# Side-chain swaps in a nanobody against a Streptomyces anti-sigma factor antagonist

The target is an anti-sigma factor antagonist from Streptomyces. Its site is a largely helical surface where nonpolar side chains lie among charged residues and accessible backbone groups.

Target sequence: MTHSQTLALTVGYPARSIAVLTVVGEIDVESVPVLRTRALGLIRQGRPHLVLDMAAVEFCDSAGLNAMITILRYAKDRHGSLSLAALSPQVARLLDVTGVGDLIPVLPTTAEVLTRITTTPGDAPEEAELL

Starting nanobody: QVQLVESGGGLVQPGGSLRLSCAASGFNFSDNIMTWVRQAPGKGPEWIAVIIGDHTRDRTDSTKGRFTISRDNAKNTLYLQMTSLKPEDTALYYCAKLNMGPDLSLYRGPGTQVTVSS

Predicted structure:
């Protein structure tokens, strides 16, 4: 029996240049292609600022971390960003141990991430609009 | 089966340099998080540094800036470059693979001894 049969992804668009990808399930070598393809697609389609809401993610392995680094680099190449919200304690520990949390901003909630993106000069979206 | 075999340890004088190597087999090396851990006699294990892909993180303040973790994925080999060695660096040095379980445990090799002494 595998513990990672399905990764469920839901997309929200809080602003013109921002997408929130809500992730449900486990991020591992079997599910990473689904996450990576959807995330890179959103950035290519004009949402260079991507937020992963990870409140329902109980497990992330090294393939998941590598995918997040790949997504970060892709977004940065397009003057965007990648941020993470609502990490479980286990995933937060993994990011701390590996230092990936130093590369990718992490905040307790998606709302706090969105506030940071819209109020931080430089790496913030050109303009965030209320929809 | 997972195998990690460290080499390159030995006796070195204070201020010297040493490069440790770790030959890895039995798993997909490039996809795995690798680390160096050391343990001095009578002390607990000390996590030195971690590498994922080409991203590195120093974990021990006393070795930061002196020890550099690196990897060569084509050779399935992990490295620790040590410089400005001090007697306090005397320890058994382990190459380890991070296990992605609920407790974030390590699979480690038998280790290589580094002794820093006049």

Every structure and binding outcome here comes from calculation rather than experiment. Numbering runs sequentially along each chain, with no antibody scheme. Binder residues are given by position, and names such as T98 always belong to the target. Each round is compared with the working design, the best so far.

Round 1. Three swaps come together: I to L at position 52, R to K at 59 and L to H at 98. In CDR2, the isoleucine rests against L65 and N66 and the arginine hydrogen-bonds to the D96 backbone, while the CDR3 leucine grazes L94. Predicted affinity is far lower. No reliable pose emerges, and the loss cannot be assigned to one swap.

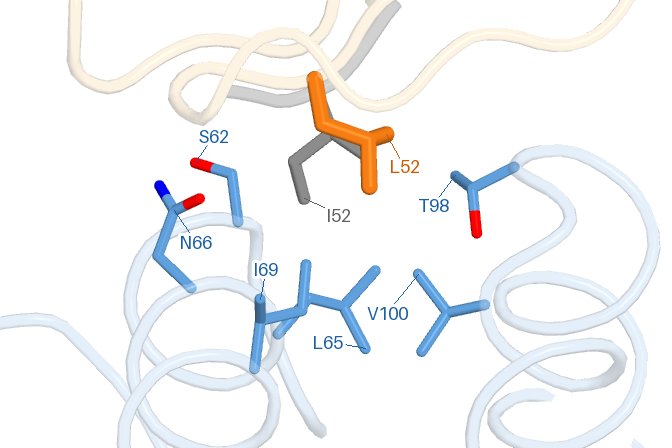
I to L at position 52, overlaid on the earlier pose near L65 and N66, with the old side chain gray, the new orange and target residues blue. Dashes in these pictures mark polar contacts in a single prediction; the discussion ignores those that don't recur across predictions.

Round 2. The swap is R to E at position 59, where arginine bonds to the D96 backbone but lies near the like-charged R93. The calculation disfavors it and leaves the pose uncertain. Glutamate might complement R93, but it cannot donate a hydrogen bond, which may matter more.

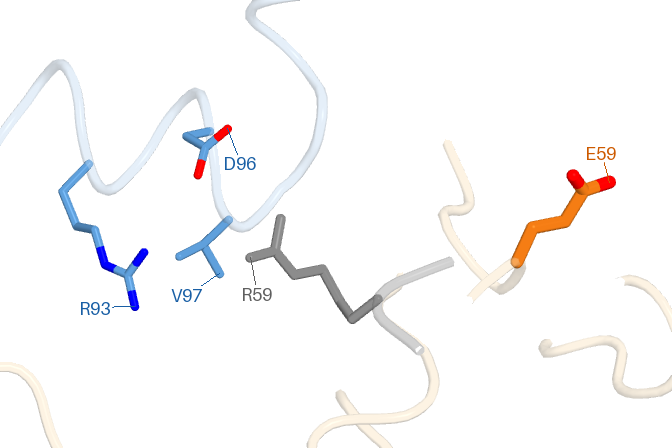
R to E at position 59, overlaid near R93, D96 and V97.

Round 3. L becomes K at position 98, which only brushes L94. The result is a large predicted loss, without a dependable pose. So slight a contact does not explain it; the leucine may instead support the shape of CDR3.

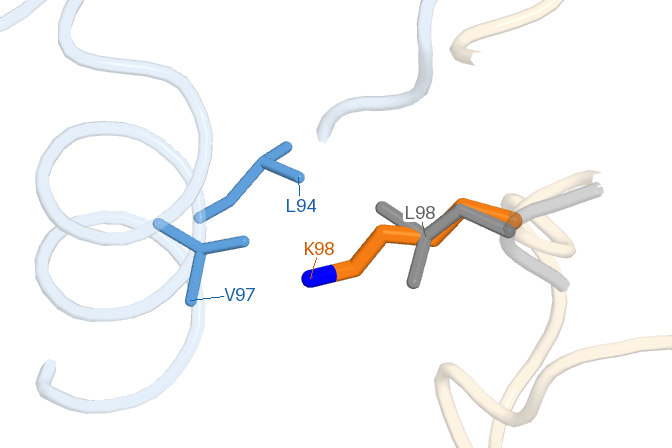
L to K at position 98, overlaid near L94 and V97.

Round 4. In CDR1, I to Q at position 33 replaces a side chain nestled against S62 and T98. The variant comes out far behind in the prediction and cannot be placed with confidence. Burying an amide here probably costs hydration without supplying suitable hydrogen-bond partners.

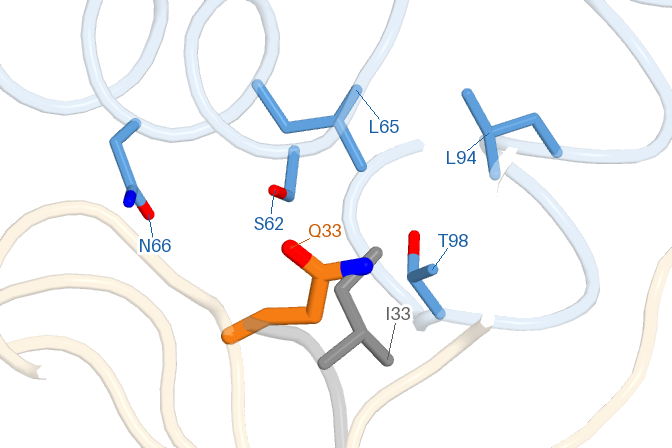
I to Q at position 33, beside S62, L65 and T98.

Round 5. The swaps are D to N at position 31, H to R at 55 and L to Y at 104. Position 31 makes a backbone hydrogen bond to S62, and the leucine meets R93 and L94. The histidine bonds to the T98 and G99 backbone and touches V100 and L103. Together the swaps are predicted to be neutral, and none is kept. The S62 bond persists, tyrosine adds one to the Q90 backbone, and arginine bonds to N66 and T70. That arginine also approaches R73, whose salt bridge to binder position 54 disappears, so gains and losses may cancel.

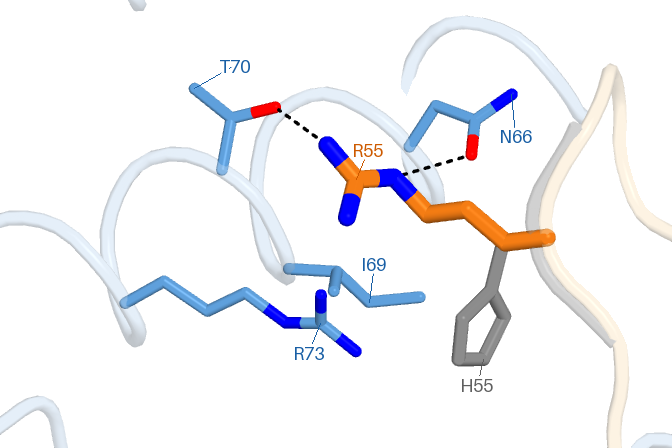
H to R at position 55 near N66, T70 and R73, with the old binder overlaid on the new pose.

Round 6. M gives way to E at position 100, where the CDR3 methionine lies against F59, D61, S62 and L94. Predicted affinity is about the same, and methionine stays. Glutamate retains only D61, a like-charged neighbor. New contacts elsewhere, including one between position 52 and V100, may compensate.

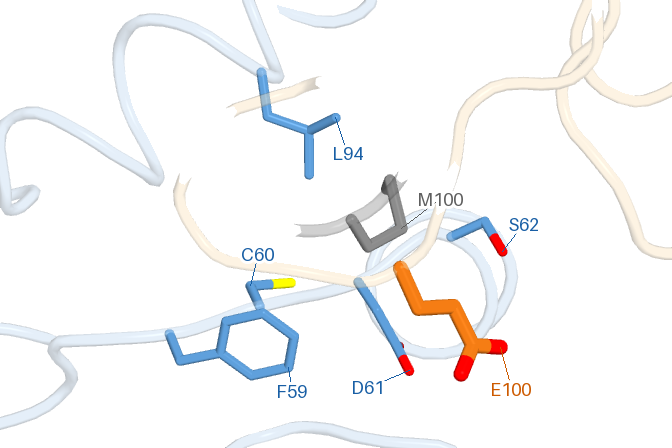
M to E at position 100, beside F59, D61 and L94.

Round 7. CDR2 takes V to Q at position 50, I to Q at 52 and R to W at 59. The valine touches T98, the isoleucine L65 and N66, and the arginine the D96 backbone. This combination is strongly disfavored by the calculation, which finds no convincing pose. Added polarity, added bulk or the missing arginine could each contribute.

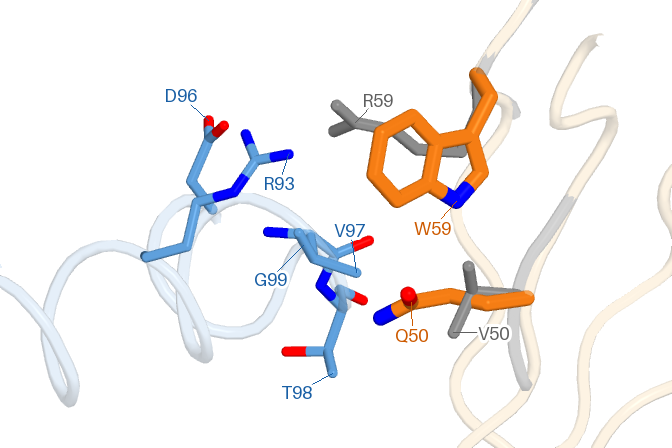
R to W at position 59 and V to Q at 50, overlaid near D96, V97 and T98.

Round 8. I to F at position 52 alters the contact with L65 and N66. It is predicted to be highly deleterious. With no trustworthy pose to inspect, a plausible inference is that the rigid ring is too large for the space beside this helix.

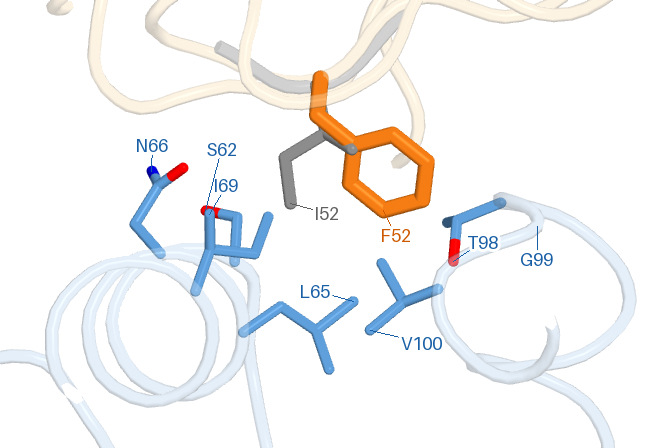
I to F at position 52, overlaid near L65, N66 and I69.

Round 9. I becomes N at position 33, the neighbor of S62 and T98. Predicted affinity is much lower, and the pose is unresolved. Amides of two lengths now fare alike, suggesting a need for nonpolar packing.

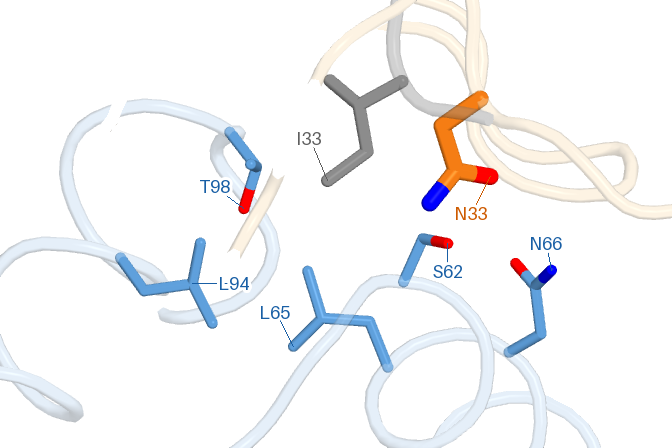
I to N at position 33, beside S62, L94 and T98.

Round 10. M to I at position 100 changes the side chain facing F59, D61, S62 and L94. This is a predicted gain, and the variant becomes the working design. Isoleucine keeps the same partners, while the leucine at position 104 now reaches V97. The stiffer, branched side chain may seat CDR3 more snugly.

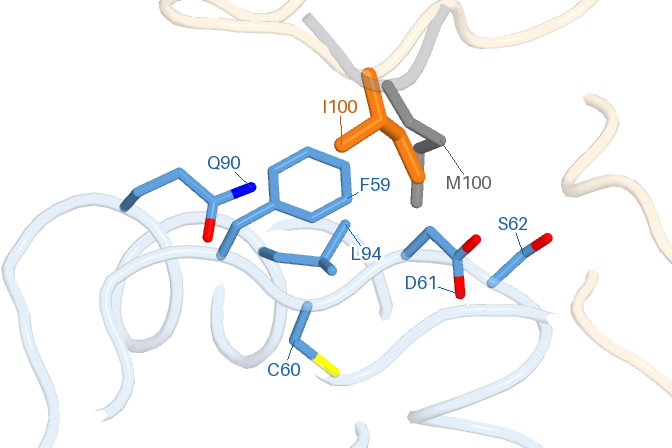
M to I at position 100, beside F59, D61, S62 and L94.

Round 11. H to V at position 55 replaces the ring that bonds to the T98 and G99 backbone and touches V100 and L103. The variant comes out ahead in the prediction and is carried forward. Valine leans on I69, position 52 trades N66 for V100, and the arginine at position 57 gains L103 and a bond to the G99 backbone. A compact side chain seemingly lets its neighbors take up the vacated surface.

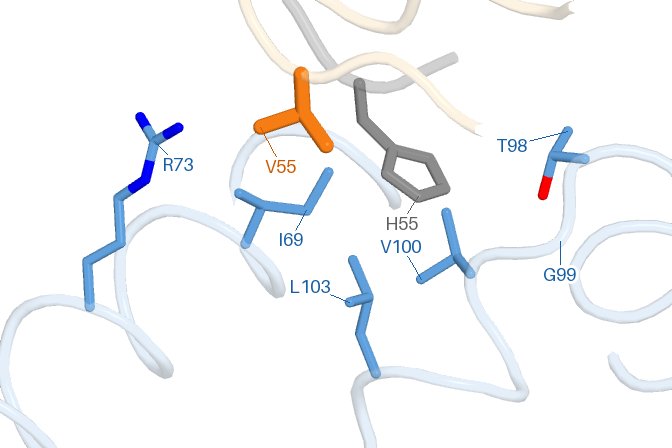
H to V at position 55, beside I69, G99, V100 and L103.

Round 12. The swaps are D to S at position 31, I to V at 52 and R to F at 57. Position 31 has its backbone bond to S62, and the isoleucine touches L65, I69, T98 and V100. The arginine lies along T98, G99 and L103, bonding to the G99 backbone and pairing with D102. The calculation favors the set, and all three enter the working design. Serine preserves the S62 bond, valine touches I69, and phenylalanine covers G99, V100 and L103. Covering that nonpolar patch may repay the arginine's lost bonds, although no swap is tested alone.

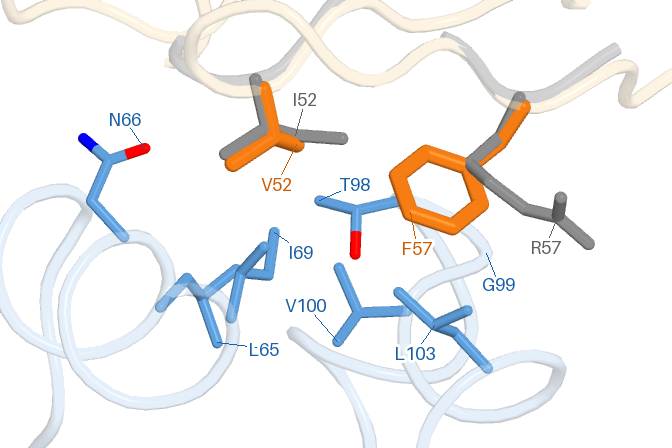
R to F at position 57 and I to V at 52, beside I69, G99, V100 and L103.

Round 13. This round combines F to L at position 29, F to R at 57 and I to G at 100. Position 29 has no lasting target contact, 57 covers G99, V100 and L103, and 100 meets F59, D61, S62 and L94. Predicted affinity is lower. Arginine regains D102 as position 59 loses its own salt bridge there, and glycine merely skims the F59 to D61 loop. Reduced packing is a likely cause, though the effects cannot be separated.

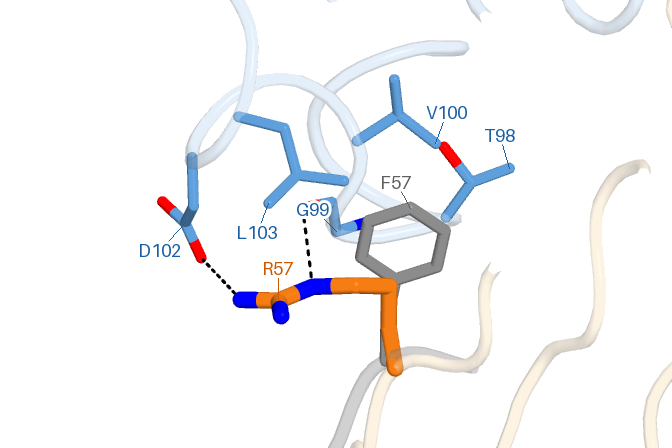
F to R at position 57, beside G99, D102 and L103.

Round 14. V to Y at position 50 accompanies R to E at 59 and L to G at 104. The valine touches T98, and the leucine R93, L94 and V97. The arginine bonds to the D96 and V97 backbone and pairs with D102. A large predicted loss follows, with no credible pose. Crowding, charge repulsion and lost packing are all possible causes.

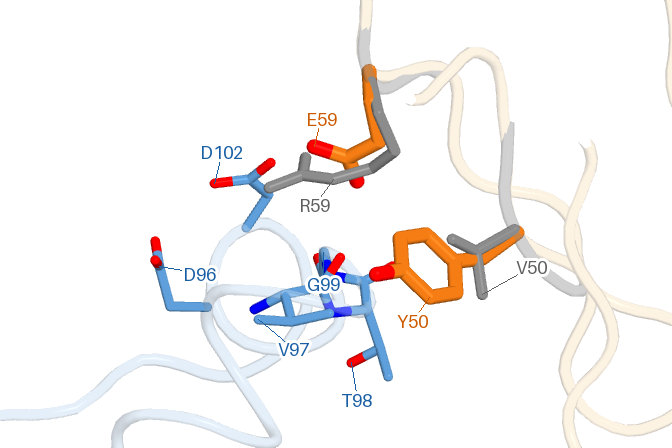
R to E at position 59 and V to Y at 50, overlaid near D96, T98 and D102.

Round 15. I to M at position 33 lengthens the side chain against S62 and T98. The variant falls far behind in the prediction. Methionine keeps both partners and adds L65, so the contacts do not explain the loss. Taken with the two amides, this suggests that isoleucine's branched shape matters as well as its nonpolar character.

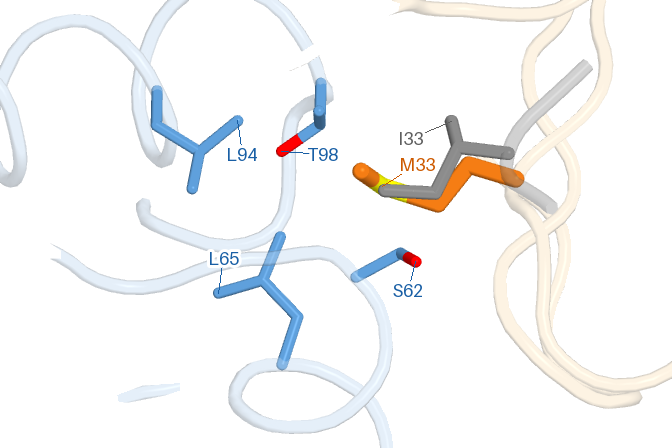
I to M at position 33, beside S62, L65 and T98.

Round 16. R to E at position 59 is applied to the current working design, whose arginine bonds to the D96 and V97 backbone, lies along T98 and G99, and pairs with D102. Predicted affinity is far lower, and no reliable pose is found. Glutamate probably forfeits those bonds and repels the nearby acids.

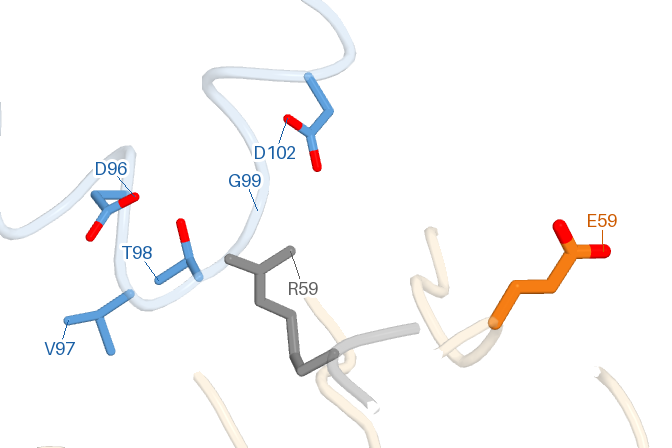
R to E at position 59, overlaid near D96, V97 and D102.

The best design overall comes from round 12 and is far ahead of the start in the prediction, with a confidently modelled interface. It carries D to S at position 31, I to V at 52, H to V at 55, R to F at 57 and M to I at 100.

Final nanobody: QVQLVESGGGLVQPGGSLRLSCAASGFNFSSNIMTWVRQAPGKGPEWIAVIVGDVTFDRTDSTKGRFTISRDNAKNTLYLQMTSLKPEDTALYYCAKLNIGPDLSLYRGPGTQVTVSS

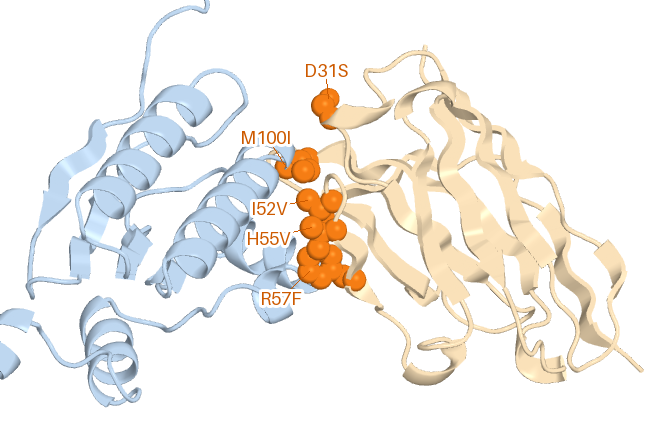
The whole final complex, with the target pale blue, the binder pale orange and side chains that differ from the start as orange spheres.

Against this target, the predictions favor compact nonpolar side chains: isoleucine at position 33 against S62 and T98, isoleucine at 100 against F59 and L94, and valine at 55 against I69. Valine at 52 and phenylalanine at 57 are favored as part of a set. Tryptophan at 47, valine at 50 and leucine at 104 complete the modelled packing around L94, V97 and T98.

The favored polar anchor is arginine at position 59, reaching the D96 and V97 backbone and the charge of D102, while aspartate at 54, never varied, pairs with R73. The calculations argue against glutamate at 59, amides or methionine at 33, phenylalanine at 52, and lysine in place of the leucine at 98.